Client: Our target is TipAS, the antibiotic-recognition domain of a protein from Bacillota, known for binding thiopeptide antibiotics. The binder is an 88-residue minibinder.
Target sequence: MNDTAMEAQSFNEDMVHFLQEGLSVNTPQVLDRVKEHLSFLESKGHPSTPQDFLNQTEFFITDDYHRNMLEQQQVGYSYYLNKVASNYLSNQ
Starting binder: NSEKRAKLKMNSLIIFAAAAVISLIKQGKIEVKDDILYFKEDGKVVAKMTIEEFPEEFKKRYPDVFTDEDKKDFEKLLKSMIKKLKKN

Computed backbone of the complex, before any changes:
Amino acid sequence: MNDTAMEAQSFNEDMVHFLQEGLSVNTPQVLDRVKEHLSFLESKGHPSTPQDFLNQTEFFITDDYHRNMLEQQQVGYSYYLNKVASNYLSNQ
Amino acid sequence: NSEKRAKLKMNSLIIFAAAAVISLIKQGKIEVKDDILYFKEDGKVVAKMTIEEFPEEFKKRYPDVFTDEDKKDFEKLLKSMIKKLKKN
């Protein structure tokens, strides 16, 4: 199994869990998990800047296919993830 | 929009979509039988597609950047992750 796909699965599960617990998008634990995700991608030769990540989450909201896949995991997740990405970029 | 799509890495989109499918299977929101993905809402099947058809929906959305090789890689990734999930 691709290590990057396994980490992406873990990242999604962690972010969905944070949303389900009601953690705000500015919670240090939430933002630290984003940092960990982006650091992992860099370590695998697929660097993603905070701006790249924000762009990805904006695409997830506008593209019905991806938006629905995120929303099926948890209602509100696609918008939560986008707000997390925005706040992460703002804190850099 | 096309400017934002130009900044996306296709392999990242494929990886996130595969991860989402696995998460939905673990939640019981997708059921897999005979290489068919059954999408469920409130316990009812509302859509179905084969593992081969799922990457093809990607091609329809990203025709300029999603190649036939990307489609084959996506199918292989999905099958591999689903097989690993069933062993555990």
């Amino acid at each position: 199994m691709n290590d990057t796909a396994m980490e992406a699965q873990s990242f999604n599960e962690d972010m969905v869990h944070f949303l389900q617990e009601g953690l705000s998008v500015n919670t240090p634990q939430v933002l630290d998990r984003v940092k960990e995700h982006l650091s992992f991608l860099e370590s695998k030769g697929h660097p993603s800047t905070p701006q790249d990540f924000l762009n990805q989450t904006e695409f997830f909201i506008t593209d019905d296919y991806h938006r629905n896949m995120l929303e099926q995991q948890q209602v509100g997740y696609s918008y939560y993830l986008n707000k997390v990405a925005s706040n992460y970029l703002s804190n850099q | 929009n096309s400017e934002k799509r130009a900044k996306l890495k296709m392999n990242s989109l494929i990886i996130f979509a595969a991860a989402a499918v696995i998460s939905l299977i673990k939640q019981g929101k997708i059921e897999v039988k005979d290489d068919i993905l059954y999408f469920k809402e409130d316990g009812k099947v509302v859509a179905k597609m084969t593992i081969e058809e799922f990457p093809e929906e990607f091609k329809k959305r990203y025709p300029d950047v999603f190649t036939d090789e990307d489609k084959k890689d996506f199918e292989k990734l999905l099958k591999s992750m689903i097989k690993k999930l069933k062993k555990n």
What does the site look like?

Consultant: It is mostly helical. The target offers a greasy patch, with Phe11, Phe59, Phe60, Met69 and Leu70 at its heart and Tyr65 to one side, edged by acidic Glu13, Asp52 and Asp63. The binder lays helix 1 along the patch, helix 2 beside Tyr65, and helix 3 near the target's Ala5. Every structure and verdict here is a prediction model's opinion of the interface, not a laboratory measurement.

Client: The starting design is the first reference. Take Phe16Gln in helix 1 with Tyr62Thr in the loop after helix 2. How does that mutant fare?

Consultant: The modelled interface deteriorates, so the reference stays. Phe16 lies against the target's Phe11, Asn12 and Phe60, and Tyr62 against its Phe59. The mutant has no reliably placed structure, so its new contacts can't be read. Both changes trade an aromatic ring for a smaller polar group, probably a poor match for a greasy patch, but the two can't be separated.

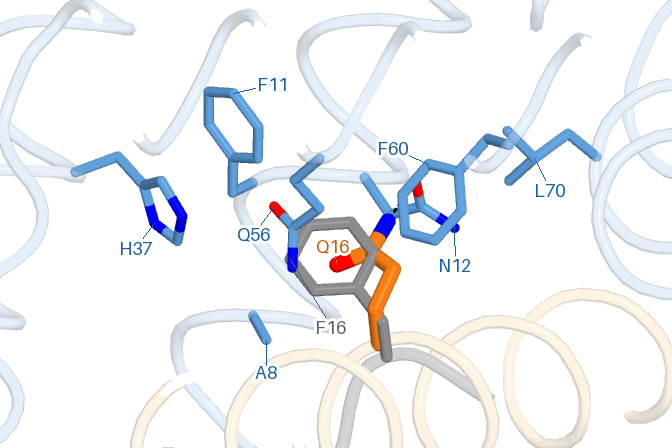
Close-up of Phe16Gln, old side chain gray and new one orange, with target residues including Phe11, Asn12 and Phe60 in blue. Each close-up shows one of several predicted models, with close polar atoms joined by dashes; only those that persist from model to model count as bonds in the text.

Client: Next, Lys29Arg, in the loop after helix 1, with Leu77Ala in helix 3?

Consultant: This mutant ranks lower, and the reference holds. Lys29 hydrogen-bonds to the backbone of the target's Gln72, while Leu77 rests on its Ala5. The model doesn't place the mutant with confidence. Arginine keeps the positive charge, whereas alanine gives up much of leucine's greasy surface. That loss may matter, though the pair is tested only together.

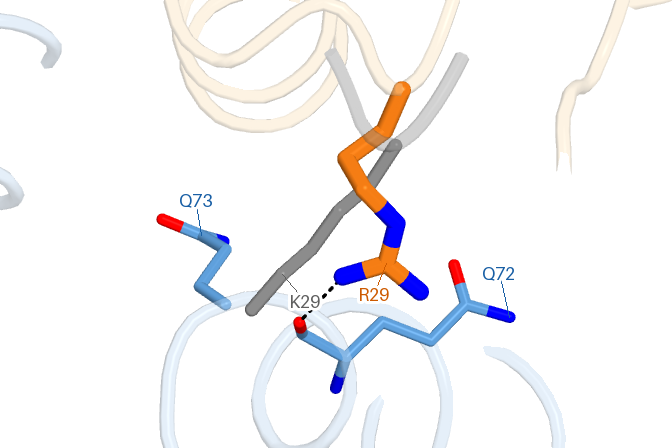
Close-up of Lys29Arg beside target residues Gln72 and Gln73.

Client: And three changes at once: Leu24His in helix 1, Tyr62Leu in the loop, Leu77Val in helix 3?

Consultant: Inferior by the score, so nothing carries forward. In the reference, Leu24 covers the target's Gln72 and Gln73, Tyr62 meets Phe59, and Leu77 meets Ala5. Again the new contacts are too uncertain to interpret. Histidine is more polar than leucine, and the other two changes shrink the side chain; any of them could contribute.

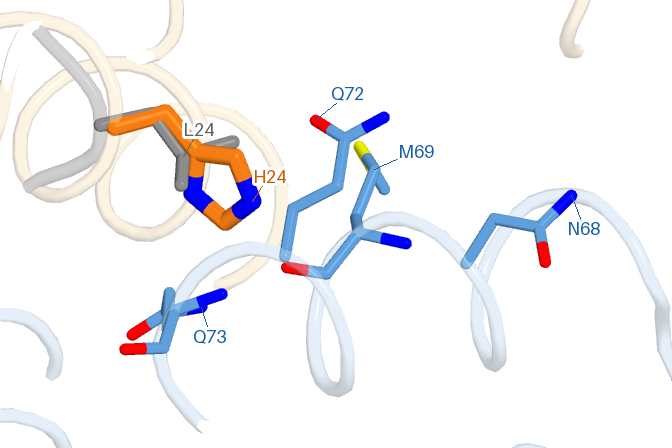
Close-up of Leu24His, laid onto the earlier design's pose, near target residues Met69, Gln72 and Gln73.

Client: What about Lys84Leu alone, in helix 3?

Consultant: It makes essentially no difference, and the reference is kept. Lys84 has no steady partner on the target, and the leucine only grazes the target's Asn2. Swapping one loosely engaged side chain for another plausibly leaves little to gain or lose.

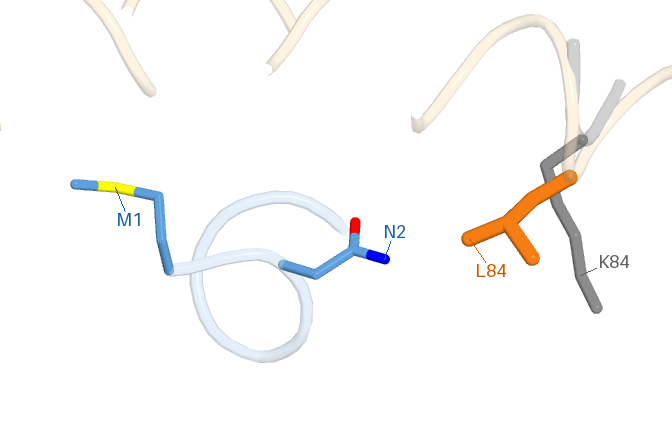
Close-up of Lys84Leu near target residues Met1 and Asn2.

Client: Back to helix 1, then: Ala19Gly with Ile22Phe?

Consultant: The modelled interface improves, and this mutant becomes the reference. Ala19 sits against the target's Ala5-side helix at Ala8 and Gln9; Gly19 touches that area only lightly. Phe22 stays on Gln9, as Ile22 did. Nearby, the binder's Asn11 and Ile15 now reach the target's His46, while Ala20 loses Met69. A larger aromatic surface at 22 may help, but the glycine could equally share the credit.

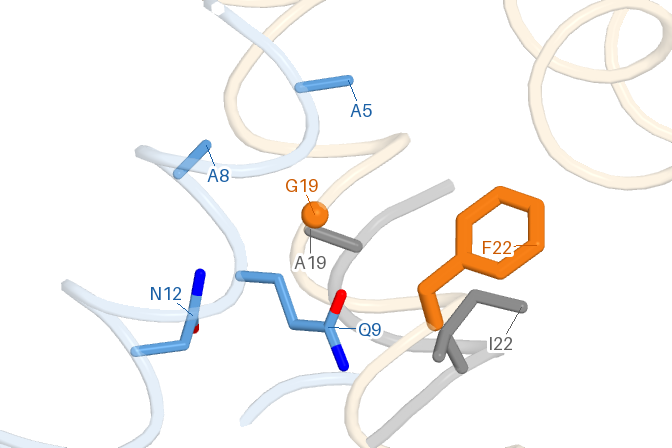
Close-up of Ala19Gly and Ile22Phe with target residues Ala5, Ala8, Gln9 and Asn12.

Client: On that new reference, try Lys7Trp and Asn11Thr in helix 1, plus Glu41Gln in strand 2.

Consultant: Predicted affinity decreases, so all three are dropped. Lys7 makes a backbone hydrogen bond to the target's Asn55, Asn11 lies on His46, and Glu41 only skims Gln72. No trustworthy placement emerges for the mutant. Tryptophan is far bulkier than lysine and may crowd its surroundings, but the contacts don't settle which change does the harm.

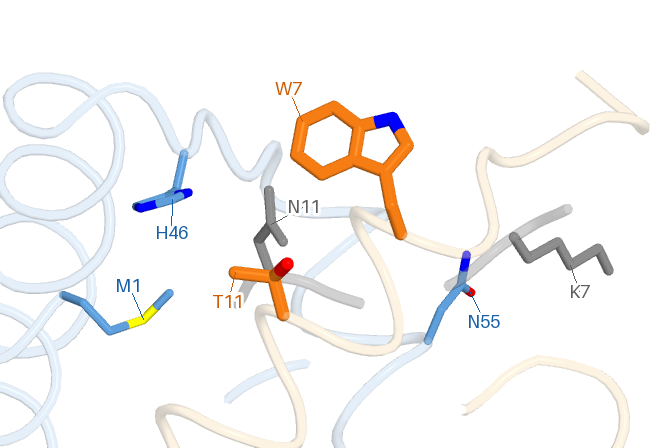
Close-up of Lys7Trp and Asn11Thr near target residues Met1, His46 and Asn55.

Client: Now Gln27Met, near the end of helix 1, and Phe58Ile in helix 2?

Consultant: This one ranks higher and becomes the reference. Gln27 has only light contact with the target's Gln72 and Gln73; Met27 settles on Gln73. Ile58 keeps both of Phe58's neighbours, Tyr65 and His66. Elsewhere, the binder's Tyr62 gains a hydrogen bond to the backbone of Asp64, and Glu57 loses its hold on Tyr65. Methionine's greater nonpolar surface may help, though the two changes aren't separated.

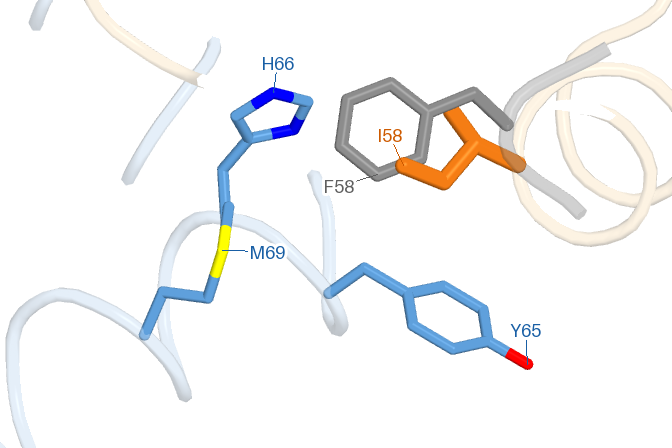
Close-up of Phe58Ile against target residues Tyr65, His66 and Met69.

Client: Phe16 again, this time as a single change: Phe16Val?

Consultant: It is expected to hurt, and badly; the reference is unchanged. Phe16 now touches the target's Phe11, Asn12, Phe60, Leu70 and Leu81, and Val16 keeps only Phe11 and Phe60. The binder's Lys9 also loses its salt bridge with Asp52. Valine is greasy too, so the likely shortfall is size and the missing ring.

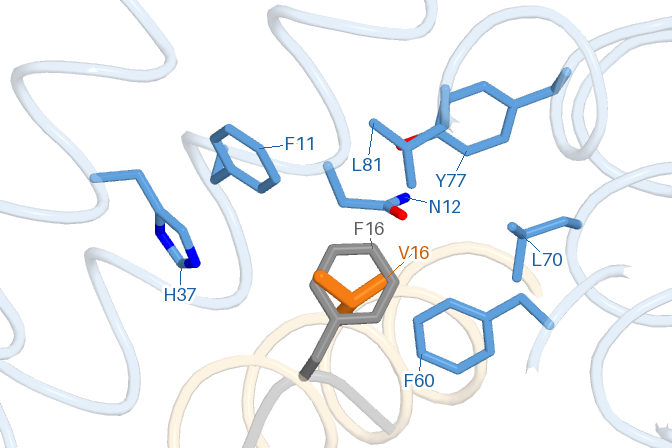
Close-up of Phe16Val among target residues Phe11, Asn12, Phe60, Leu70 and Leu81.

Client: Pro55Val in helix 2 together with Leu85Tyr in helix 3?

Consultant: Superior by the score, and adopted as the reference. Neither position has a steady contact with the target, before or after. Binder residues elsewhere shift slightly: Phe16 adds Gln56, Tyr62 regains Phe59, and Phe54 loses Met69. The contacts don't explain the gain.

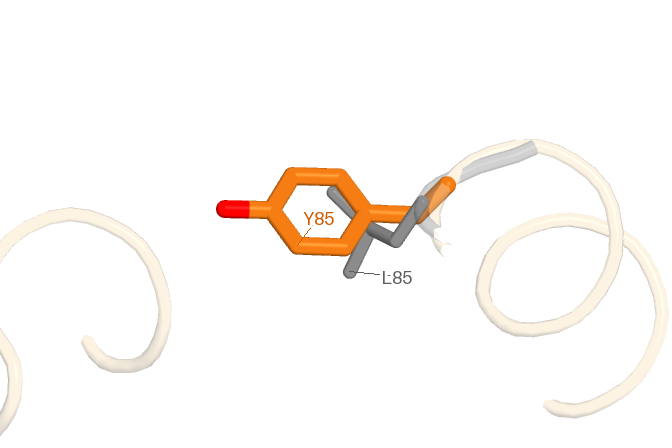
Close-up of Leu85Tyr, with no target residue near enough to be drawn.

Client: Next come two neighbours in helix 1, Gly19Asn and Ala20Gln.

Consultant: The mutant ranks much lower, and the reference remains. Asn19 fills out against the target's Ala8 and Gln9, and Gln20 gains hydrogen bonds to Asn12 and Gln73 while lying on Met69 and Leu70. Yet the binder's Ile15 loses Met1 and His46, and Phe16 loses Asn12. More contacts at the changed sites don't rescue it. Placing polar groups beside greasy residues may carry a cost, shared between the two in unknown proportion.

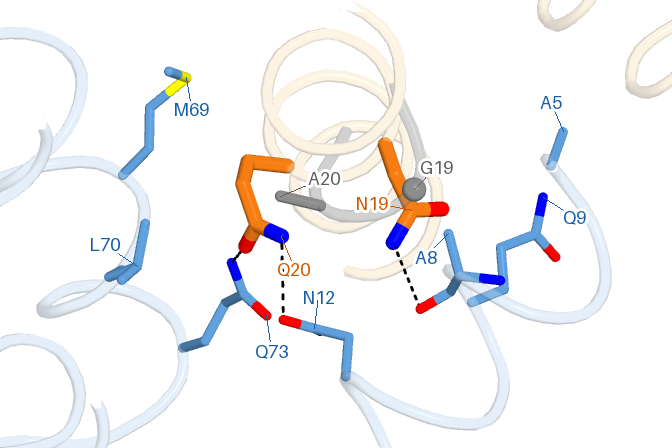
Close-up of Gly19Asn and Ala20Gln near target residues Ala8, Gln9, Asn12, Met69, Leu70 and Gln73.

Client: Glu57Arg, by itself, in helix 2?

Consultant: The modelled interface improves, and Arg57 joins the reference. Glu57 merely brushes the target's Tyr65, whereas Arg57 lies firmly against it. With acidic Asp63 and Asp64 close by in the target, a positive charge is probably more welcome than a negative one. Since this is a lone change, the gain belongs to it.

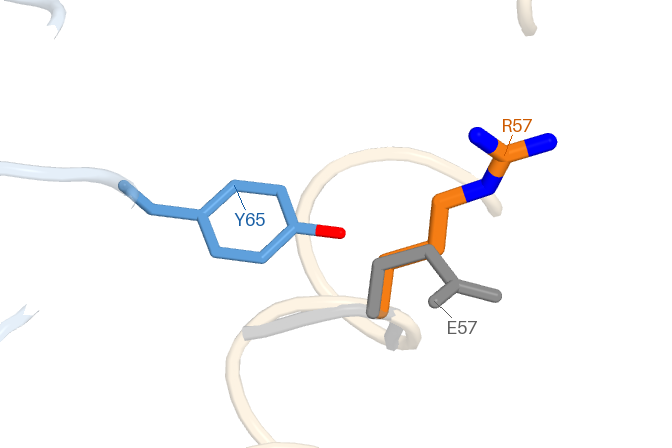
Close-up of Glu57Arg against target residue Tyr65.

Client: And Lys87Asn, close to the end of helix 3?

Consultant: The ranking hardly moves, so the reference stays put. Neither lysine nor asparagine finds a steady partner on the target here, which fits a position outside the interface.

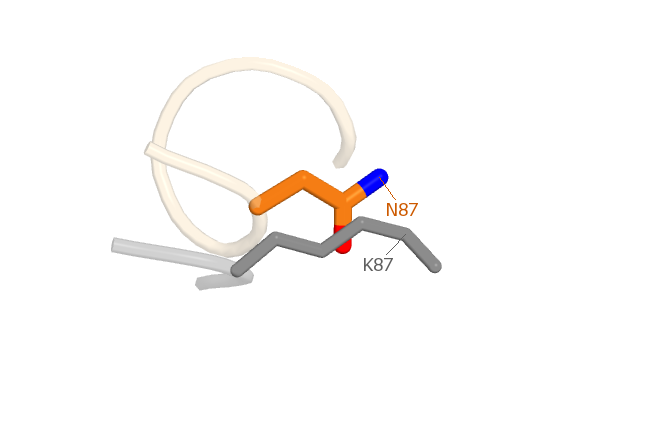
Close-up of Lys87Asn, with no target residue near enough to be drawn.

Client: Phe16Ala, paired with Glu56Lys in helix 2?

Consultant: Predicted affinity decreases, and the reference is retained. Phe16 spans the target's Phe11, Asn12, Gln56, Phe60, Leu70 and Leu81; Ala16 keeps Phe60 alone. Position 56 touches nothing steadily in either version. The small alanine probably leaves much of the greasy patch uncovered, although the paired change prevents a clean assignment.

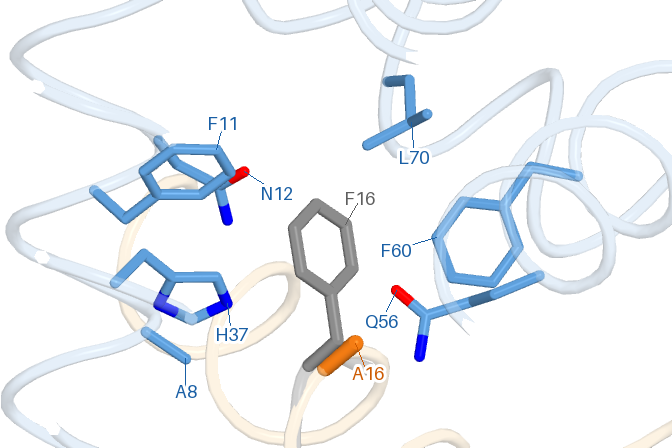
Close-up of Phe16Ala among target residues Phe11, Asn12, Gln56, Phe60 and Leu70.

Client: Would isoleucine do at both greasy positions in helix 1, Leu13Ile and Phe16Ile?

Consultant: This mutant falls far behind the reference, which stands. Ile13 still touches the target's Gln56, Phe59 and Phe60, but Leu13's backbone hydrogen bond to Gln56 is gone. Ile16 keeps Phe11, Phe60, Leu70 and Leu81. The whole binder also shifts, and its Leu8 loses Asn55 and Phe59. Isoleucine is greasy but has no aromatic ring, a possible weakness at 16; the blame can't be divided.

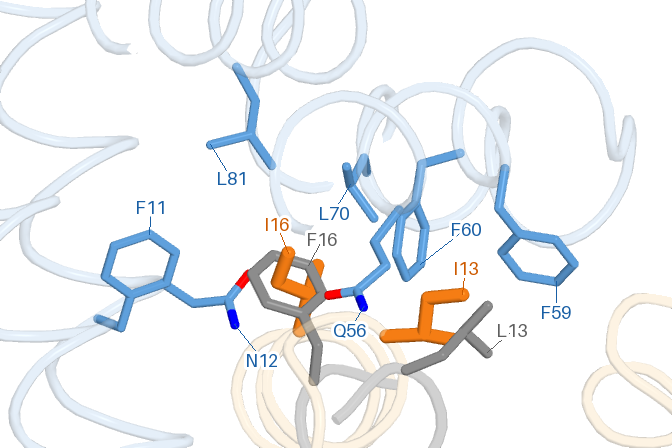
Close-up of Leu13Ile and Phe16Ile near target residues Phe11, Gln56, Phe59, Phe60, Leu70 and Leu81.

Client: What of Leu13Glu in helix 1 with Ile58Leu in helix 2?

Consultant: It is expected to hurt severely, so neither change is kept. Glu13 in the binder holds on to the target's Gln56 but loses Phe59 and Phe60. Leu58 only grazes His66, where Ile58 sits against Tyr65. A charged group facing two phenylalanines is a plausible culprit, without being proven the only one.

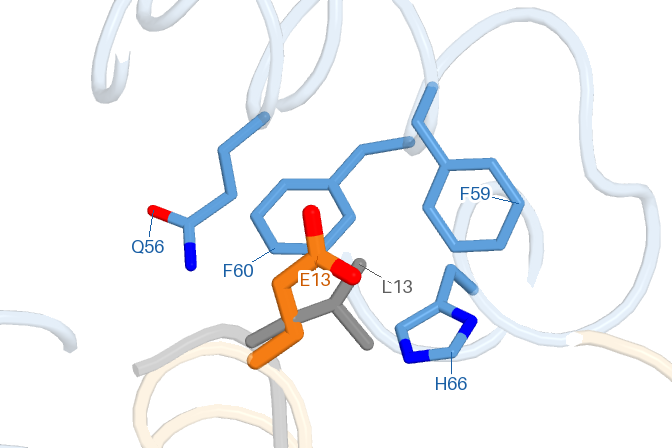
Close-up of Leu13Glu near target residues Gln56, Phe59, Phe60 and His66.

Client: Three more together: Lys9Leu and Ala20Leu in helix 1, Ala47Asn in strand 3.

Consultant: The mutant ranks higher and becomes the reference. Lys9 has a salt bridge with the target's Asp52; Leu9 stays against that residue without one, while the binder's Arg5 picks up the salt bridge. Leu20 turns Ala20's light touches into fuller contact with Asn12, Met69 and Leu70. Asn47, formerly an alanine with no steady contact, hydrogen-bonds to Tyr65. Greasy bulk at 20 suits its neighbours, but the gain belongs to the trio.

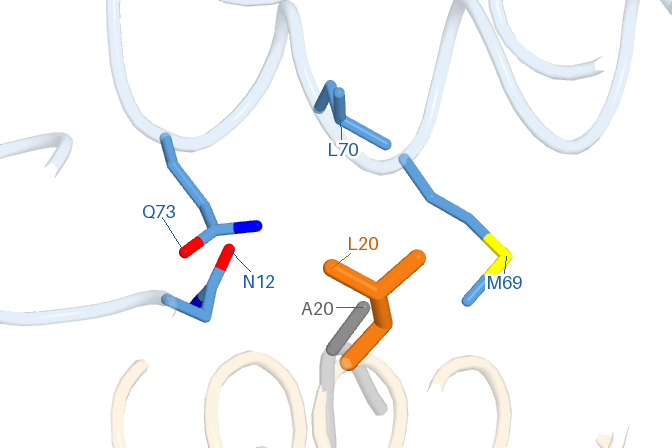
Close-up of Ala20Leu against target residues Asn12, Met69, Leu70 and Gln73.

Client: Then Phe39Leu in strand 2 with Phe66Val in a loop?

Consultant: The two rank level, and the reference is kept. Phe39 lies on the target's Tyr65 and Met69; Leu39 moves to Asn68 and Gln72. Position 66 has no steady contact either way. The binder's Asn47 loses its hydrogen bond to Tyr65, while Asn11 gains one to His46. Those losses and gains may simply offset each other.

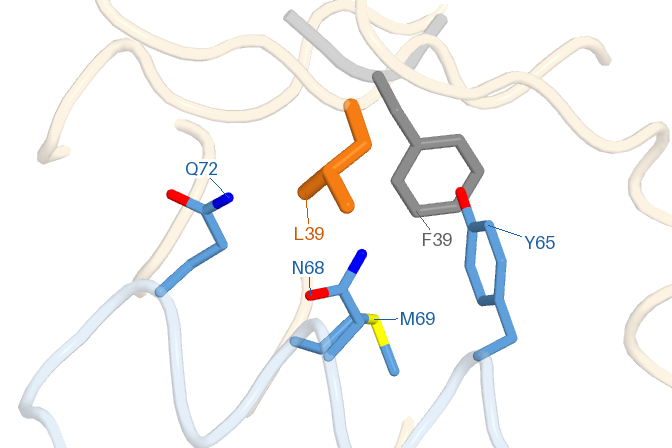
Close-up of Phe39Leu near target residues Tyr65, Asn68, Met69 and Gln72.

Client: Glu41Lys in strand 2, Arg61Gln in helix 2 and Met81Leu in helix 3?

Consultant: Inferior by a wide margin, so the reference survives. Met81 touches the target's Met1, Asn2 and Ala5 and makes a backbone hydrogen bond to Asn2; Leu81 keeps only contact with Asn2. Gln61 still lies on Phe59, and Lys41 loses Glu41's faint touch on Gln72. The lost contacts around 81 may contribute, but three changes are mixed together.

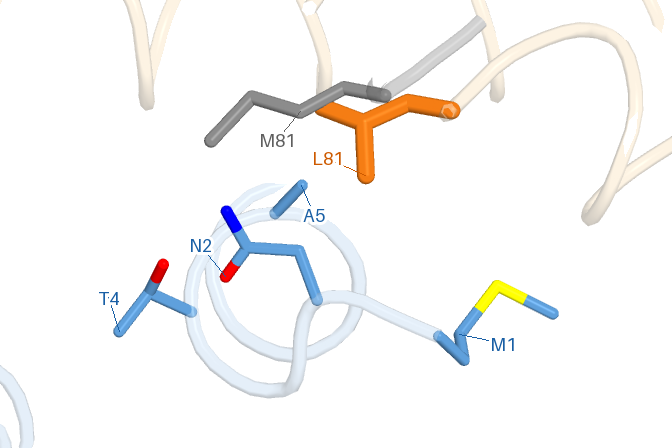
Close-up of Met81Leu near target residues Met1, Asn2 and Ala5.

Client: So which design finishes best?

Consultant: The mutant with Lys9Leu, Ala20Leu and Ala47Asn, built on the earlier accepted changes. It ranks far above the starting design, with a confidently predicted interface.
Final binder: NSEKRAKLLMNSLIIFAAGLVFSLIKMGKIEVKDDILYFKEDGKVVNKMTIEEFVERIKKRYPDVFTDEDKKDFEKLLKSMIKKYKKN

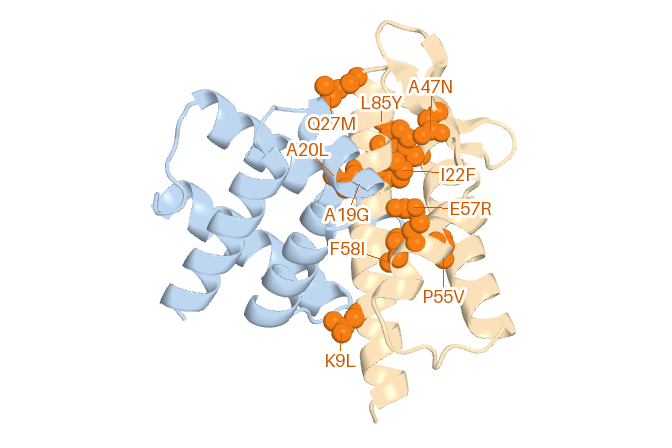
The whole final complex, target pale blue and binder pale orange, with side chains that differ from the start shown as orange spheres.

Client: What does this target want from a binder?

Consultant: The predictions favor a greasy helix 1 with phenylalanine at 16. Glutamine, valine, alanine and isoleucine all rank lower there, and valine does so alone. Leucine at 13 looks worth keeping, though both replacements are tested in pairs. At 20, leucine appears in a gain and glutamine in a loss, which favors nonpolar bulk beside the target's Met69 and Leu70, again with companions involved.

Around Tyr65 and Asp63, arginine at 57 has the clearest support: it helps alone, and the final model gives it a salt bridge with Asp63. Asparagine at 47 and isoleucine at 58 accompany gains, so their own shares are unknown. In helix 3, methionine at 81 and leucine at 77 are sensible to retain, since every mutant altering them ranks lower, always with other changes present.

The predictions advise against polar or undersized side chains facing the phenylalanine patch, and against counting contacts as proof of a gain. Positions 84 and 87 tolerate the single changes tried, so they promise little. The benefit seen with Pro55Val and Leu85Tyr remains unexplained.